# Nanobody mutations against a Planctomycetales coiled coil domain-containing protein

Target sequence: MSDSNQPEQKKDMLAQLISSLKQERDEIALKIHLGKEDLKDEWEKLEARWNQLNDDYEPAKKAAAETADDVWQALKLVGDELKSGFQKIRKSL

Starting nanobody, numbered sequentially along its chain: QVQLVESGGGLVQAGGSLRLSCAASGFTYDINFMAWYRQAPGKEREWVAAITMTNGYTKYADSVKGRFTISRDNAKNTVYLQMNSLKPEDTAVYYCYVNSSGSYWGQGTQVTVSA

In silico complex, binder last:
């Protein structure tokens, strides 16, 4: 059964998602700073959630062997929700 | 503690060049972007150039496009502003700005362009 490798694939997908979110966060923050003040409050909430995700991700990454599978799944769910929020903000820019 | 150290300002003749630096340290969260602002006497502070730290996306005010270049060194959390073809209207105090989990400003460095 090849399904035994799914935790490693989930970690790889999450790492790619985190990298993409970090790049998107930088660009959105700049664009809102330069001219979209009416989106600033919504953005601040999303950025706070990003900071929490990143704060939770780093310890799990460092202790990957001891980190339960449901922690990776929970982090991925938050990342996916942030991706959707970033995309909504980007459409309004 | 958070520190922004600006350098590179000075007096230069029109047509000349200067290179500004801003080194950022002491930040708890990743820096989103760094930017340069300037304030001429009697005027409001205005944005000049910005660069995102993760992927180096740059943006410039129309008044400096083609003459100024912003660049970064992520290993040092430092940005540079290469200012070419300087004009007297570029005379201002130039401020480093850092966006992280908040807004942080440098003390400013004077750039004076004589005719």
């Amino acid at each position: 059964m090849s399904d035994s490798n799914q935790p490693e694939q989930k970690k790889d997908m999450l790492a790619q998602l985190i990298s993409s979110l970090k790049q998107e966060r930088d660009e959105i923050a700049l664009k809102i700073h330069l001219g979209k003040e009416d989106l600033k409050d919504e953005w601040e909430k999303l950025e706070a959630r990003w900071n929490q995700l990143n704060d939770d991700y780093e310890p799990a990454k460092k202790a990957a062997a001891e980190t339960a599978d449901d922690v990776w799944q929970a982090l991925k769910l938050v990342g996916d929700e942030l991706k959707s929020g970033f995309q909504k903000i980007r459409k309004s820019l | 503690q958070v520190q922004l150290v600006e350098s590179g300002g000075g007096l230069v003749q029109a047509g000349g060049s200067l290179r500004l630096s801003c080194a950022a340290s002491g930040f708890t969260y990743d820096i989103n972007f760094m930017a340069w602002y300037r304030q001429a006497p009697g005027k409001e502070r205005e944005w000049v150039a910005a660069i995102t730290m993760t992927n180096g996306y740059t943006k410039y005010a129309d008044s400096v496009k083609g003459r100024f270049t912003i660049s970064r060194d992520n290993a040092k959390n430092t940005v540079y502003l290469q200012m070419n073809s300087l004009k007297p209207e570029d005379t201002a105090v130039y401020y480093c700005y850092v966006n992280s989990s908040g807004s942080y400003w440098g003390q400013g460095t004077q750039v004076t362009v004589s005719a």

All structures and binding outcomes here are predictions from modeled complexes, not measurements.

## Round 1: valine in place of Ser101

Problem: The binder's Ser101, in CDR3, only grazes the target's Asn51. Is predicted binding preserved, improved, or reduced with valine here?

Solution: Preserved. Valine also just brushes Asn51, so its extra nonpolar surface probably goes unused. The starting design remains the running best.

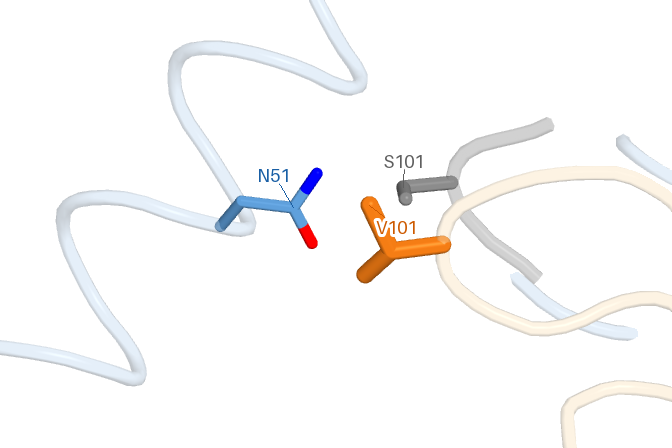
Valine in place of Ser101 near the target's Asn51, with the old side chain gray, the new one orange and target residues blue. Dashes in these pictures mark polar contacts in a single prediction; only those that persist from model to model count as bonds in the text.

## Round 2: glycine in place of Tyr97

Problem: The binder's Tyr97, in CDR3, rests against the target's His33. Does glycine here impair predicted binding?

Solution: No; it is left intact. Glycine makes no lasting contact, and elsewhere the binder's Asp30 and Asn32 shift their polar bonds among target residues. The binder's Phe33 and Tyr37 still touch His33, which may make this ring dispensable. The running best is unchanged.

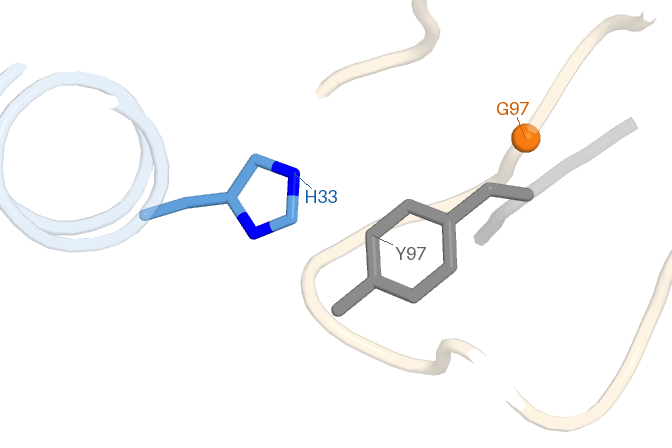
Glycine in place of Tyr97, with the target's His33.

## Round 3: aspartate in place of Asn99

Problem: The binder's Asn99, in CDR3, lightly touches the target's Ala29 and Glu47. Is the aspartate variant predicted to bind worse than the running best?

Solution: No, it is equivalent. Aspartate grazes only Ala29, perhaps too peripheral for its charge to matter. The binder's Asn55 gains a hydrogen bond to the target's Gln23, while its Asp30 loses a salt bridge to Lys22. Asn99 stays.

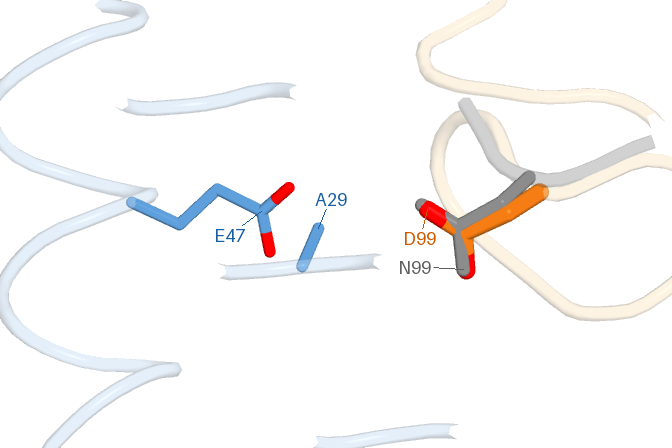
Aspartate in place of Asn99, with the target's Ala29 and Glu47.

## Round 4: leucine in place of Phe33

Problem: The binder's Phe33, in CDR1, lies against the target's Ala29, Leu30 and His33. Is predicted binding preserved, improved, or reduced with leucine?

Solution: Reduced. The variant has no reliable modeled pose. Leucine is also hydrophobic, so this helical patch may need phenylalanine's particular shape. Phe33 stays.

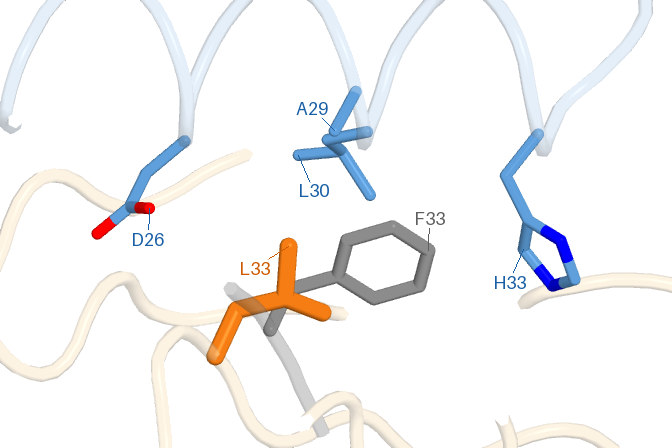
Leucine in place of Phe33, with the target's Asp26, Ala29, Leu30 and His33.

## Round 5: alanine in place of Phe33

Problem: Alanine trims the binder's ring on the target's Ala29, Leu30 and His33 to a methyl group. Does this impair predicted binding?

Solution: Yes, it is impaired. No dependable binding arrangement emerges, plausibly because a methyl group cannot span the patch. The mutation is dropped.

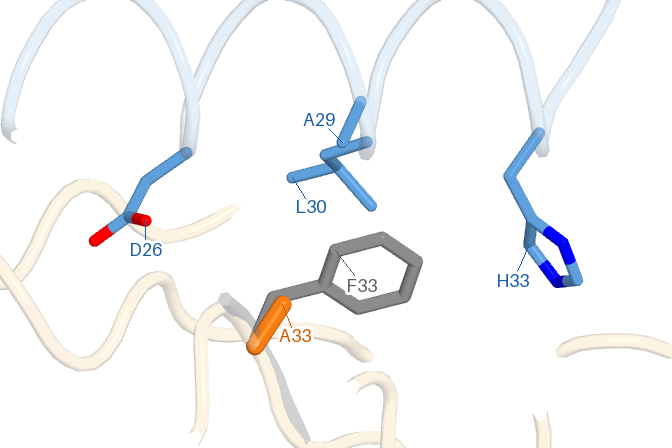
Alanine in place of Phe33, overlaid on the earlier pose beside the target's Ala29, Leu30 and His33.

## Round 6: alanine in place of Asn55

Problem: The binder's Asn55, in CDR2, touches the target's Gln23 and hydrogen-bonds to Glu27. Is the alanine variant predicted to bind worse than the running best?

Solution: No, it is equivalent. Alanine keeps the Gln23 contact but loses the hydrogen bond, which apparently contributes little. The running best stands.

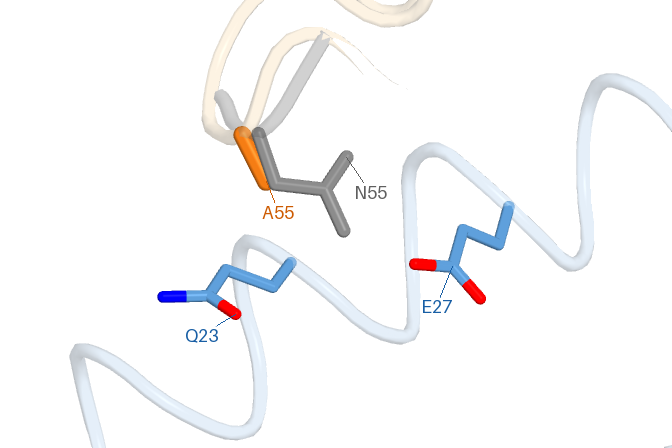
Alanine in place of Asn55, with the target's Gln23 and Glu27.

## Round 7: histidine in place of Thr52

Problem: The binder's Thr52, in CDR2, sits against the target's Asp26 and Glu27. Is predicted binding preserved, improved, or reduced with histidine?

Solution: Reduced. The complex cannot be modeled with confidence. A ring may be too bulky where compact threonine meets the helix. Thr52 stays.

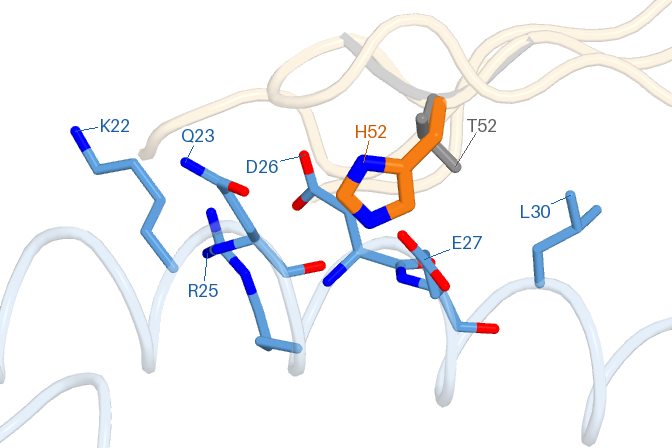
Histidine in place of Thr52, overlaid on the earlier pose among target residues including Asp26 and Glu27.

## Round 8: leucine in place of Met53

Problem: The binder's Met53, in CDR2, scarcely reaches the target's Asp26. Does leucine impair predicted binding?

Solution: No; it is left intact. Leucine has no persistent contact, suggesting a marginal position. A few contacts elsewhere lapse without evident cost, including the backbone hydrogen bond from the binder's Thr54 to Asp26. Met53 stays.

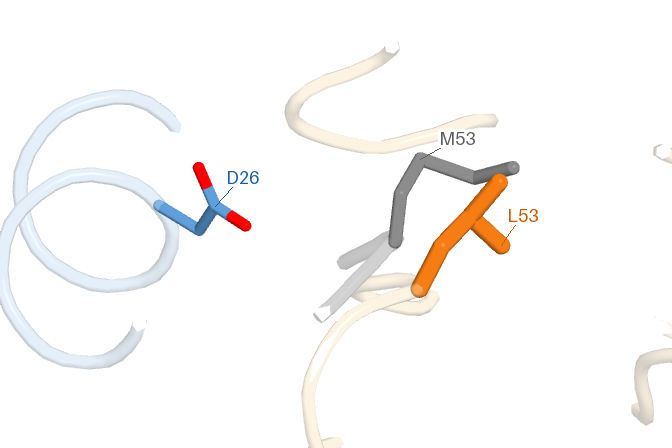
Leucine in place of Met53, with the target's Asp26.

## Round 9: histidine in place of Phe33

Problem: Histidine offers a smaller, polar ring where the binder's Phe33 meets the target's Ala29, Leu30 and His33. Is this variant predicted to bind worse than the running best?

Solution: Yes, it is worse. Its placement on the target is uncertain. Histidine's size and ring nitrogens likely suit this largely nonpolar patch poorly. Phe33 stays.

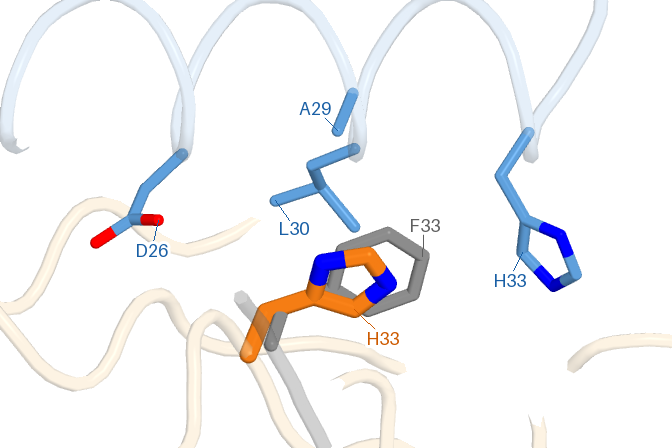
Histidine in place of Phe33, with the target's Ala29, Leu30 and His33.

## Round 10: asparagine in place of Phe33

Problem: Asparagine puts a short amide where the binder's ring covers the target's Ala29, Leu30 and His33. Is predicted binding preserved, improved, or reduced?

Solution: Reduced. No trustworthy pose results, probably because the amide supplies neither the reach nor the nonpolar surface. The mutation is dropped.

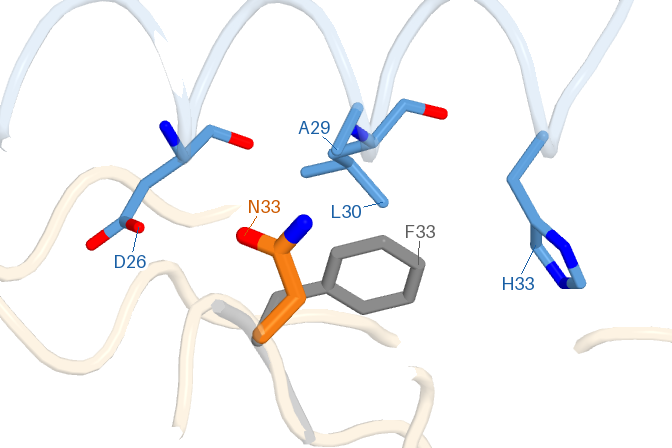
Asparagine in place of Phe33, overlaid on the earlier pose beside the target's Ala29, Leu30 and His33.

## Round 11: phenylalanine in place of Tyr57

Problem: The binder's Tyr57, in CDR2, leans on the target's Leu30. Does phenylalanine, which lacks the hydroxyl, impair predicted binding?

Solution: No; it is left intact. The new ring has no steady contact, and the binder's Asp30 loses its salt bridge to the target's Lys22. Neither interaction seems essential. The running best keeps Tyr57.

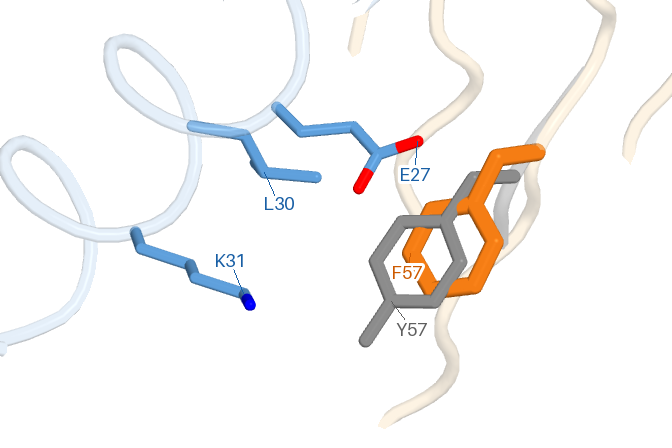
Phenylalanine in place of Tyr57, with the target's Glu27, Leu30 and Lys31.

## Round 12: tyrosine in place of Phe33

Problem: Tyrosine adds a hydroxyl to the binder's ring on the target's Ala29, Leu30 and His33. Is this variant predicted to bind worse than the running best?

Solution: Yes, it is worse. The model settles on no convincing pose. The site may lack room or a hydrogen-bond partner for the hydroxyl. Phe33 stays.

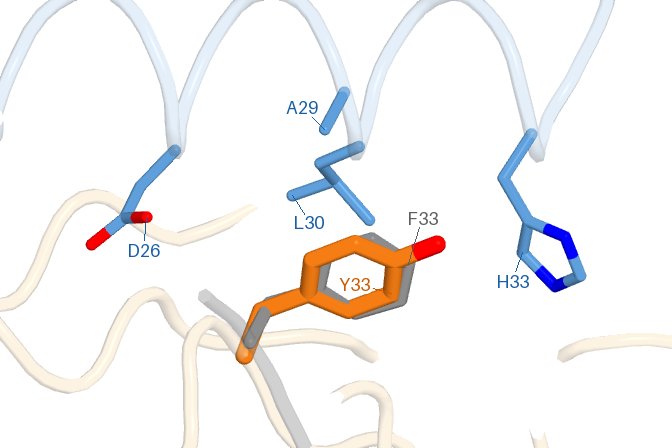
Tyrosine in place of Phe33, with the target's Ala29, Leu30 and His33.

## Round 13: glycine in place of Phe33

Problem: Glycine removes the binder side chain that contacts the target's Ala29, Leu30 and His33. Is predicted binding preserved, improved, or reduced?

Solution: Reduced. The pose is again unreliable, presumably because the ring's packing is gone and the loop is looser. The starting design remains the running best.

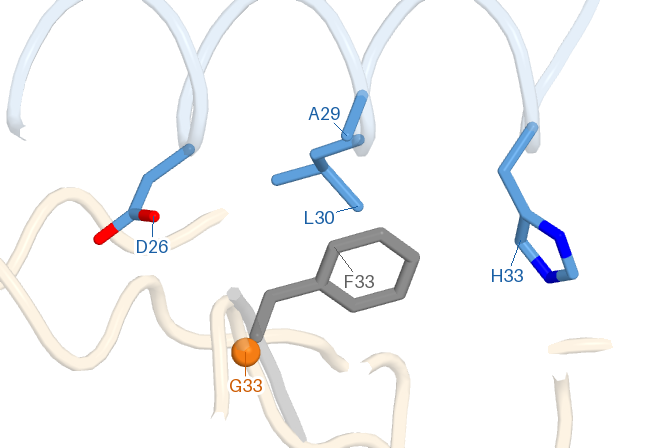
Glycine in place of Phe33, overlaid on the earlier pose beside the target's Ala29, Leu30 and His33.

## Round 14: arginine in place of Tyr29

Problem: The binder's Tyr29, in CDR1, rests on the target's Asn51. Does arginine impair predicted binding?

Solution: No, it improves it. Arginine keeps the Asn51 contact and adds a salt bridge to the target's Asp55. Its long, positively charged side chain probably exploits an acidic partner that tyrosine leaves unused. This variant becomes the running best.

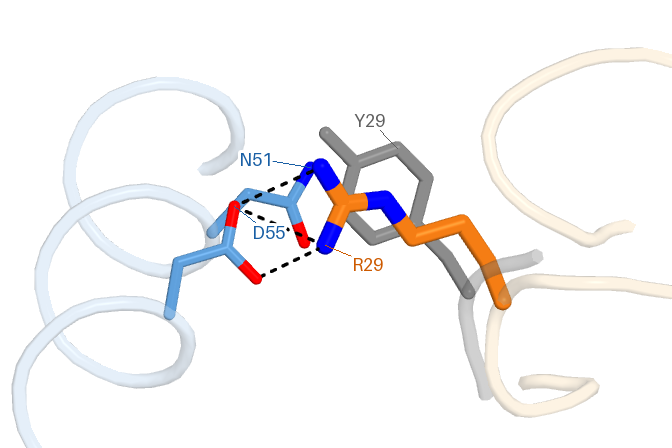
Arginine in place of Tyr29, with the target's Asn51 and Asp55.

## Round 15: tyrosine in place of Asn32

Problem: The binder's Asn32, in CDR1, hydrogen-bonds to the target's Arg25 and Glu47 and touches Arg25 and Asp26. Is the tyrosine variant predicted to bind worse than the running best?

Solution: No, it is far better. Tyrosine packs against Arg25, Asp26, Ala29 and Glu47, keeping a hydrogen bond to Glu47 but not Arg25. The binder's Asp30 gains packing and a salt bridge with Arg25, and its Thr54 gains contact with the target's Lys22. The ring likely fills this space more fully while still offering a polar tip. The running best now carries Arg29 and Tyr32.

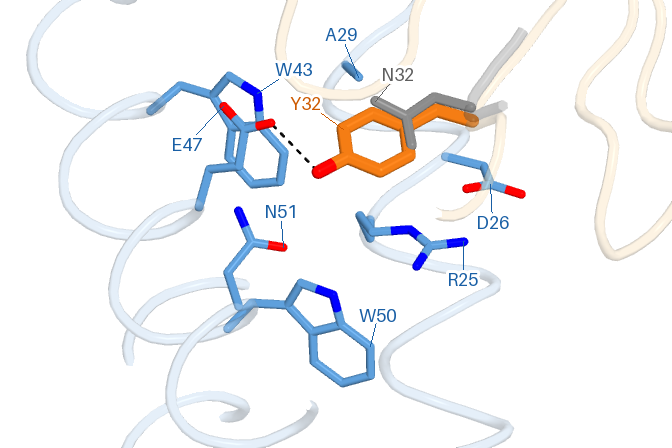
Tyrosine in place of Asn32, among target residues including Arg25, Asp26, Ala29 and Glu47.

## Round 16: serine in place of Thr54

Problem: The binder's Thr54, in CDR2, touches the target's Lys22 and Gln23 and hydrogen-bonds to Asp26 through both side chain and backbone. Is predicted binding preserved, improved, or reduced with serine?

Solution: Preserved. Serine retains these contacts and adds a hydrogen bond to the Lys22 backbone. The shared hydroxyl seems sufficient, with or without the methyl group. Thr54 stays.

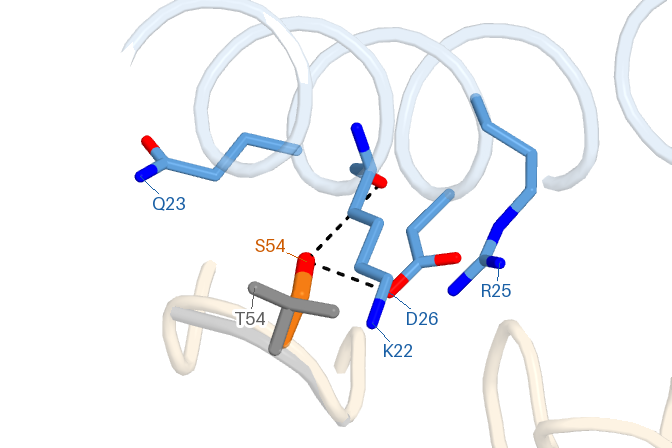
Serine in place of Thr54, with the target's Lys22, Gln23, Arg25 and Asp26.

## Round 17: isoleucine in place of Asn55

Problem: The binder's Asn55 still touches the target's Gln23 and hydrogen-bonds to Glu27. Does isoleucine impair predicted binding?

Solution: No; it is left intact. Isoleucine touches Gln23, but the hydrogen bond disappears, as does the contact between the binder's Thr52 and Glu27. As with alanine, the position appears tolerant. Asn55 stays.

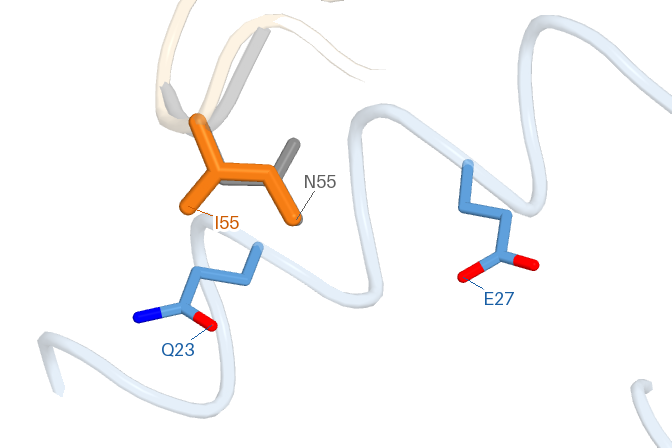
Isoleucine in place of Asn55, with the target's Gln23 and Glu27.

## The overall best design

The best design has arginine in place of Tyr29 and tyrosine in place of Asn32. It is predicted to bind far better than the start, with a confidently modeled interface.

Final sequence: QVQLVESGGGLVQAGGSLRLSCAASGFTRDIYFMAWYRQAPGKEREWVAAITMTNGYTKYADSVKGRFTISRDNAKNTVYLQMNSLKPEDTAVYYCYVNSSGSYWGQGTQVTVSA

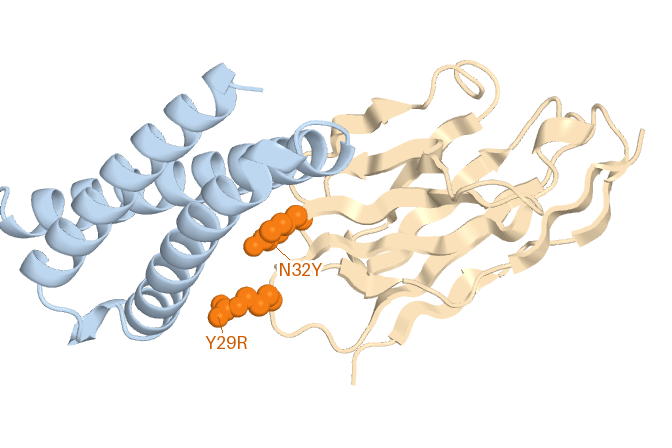
The final complex, with the target pale blue, the binder pale orange and the side chains that differ from the start as orange spheres.

## What this target wants from a binder

The predictions favor an interface anchored by CDR1: phenylalanine at binder position 33 on the target's Ala29, Leu30 and His33; tyrosine at 32, combining broad packing with a hydrogen bond to the target's Glu47; and a long positive side chain at 29 to reach the target's Asp55. The binder's Asp30 complements the target's Lys22 and Arg25, though it is not itself mutated here.

In CDR2, they favor compact threonine at 52, while either threonine or serine at 54 can bond to the target's Asp26. The binder's framework residues Tyr37, Trp47 and Lys59 contact the target's His33 or Leu34, but their importance is untested.

The substitutions tried at binder positions 53, 55, 57, 97, 99 and 101 make little predicted difference. The changes to avoid are histidine at 52 and replacing Phe33, where smaller, aliphatic and polar residues, and even tyrosine, all lower predicted binding.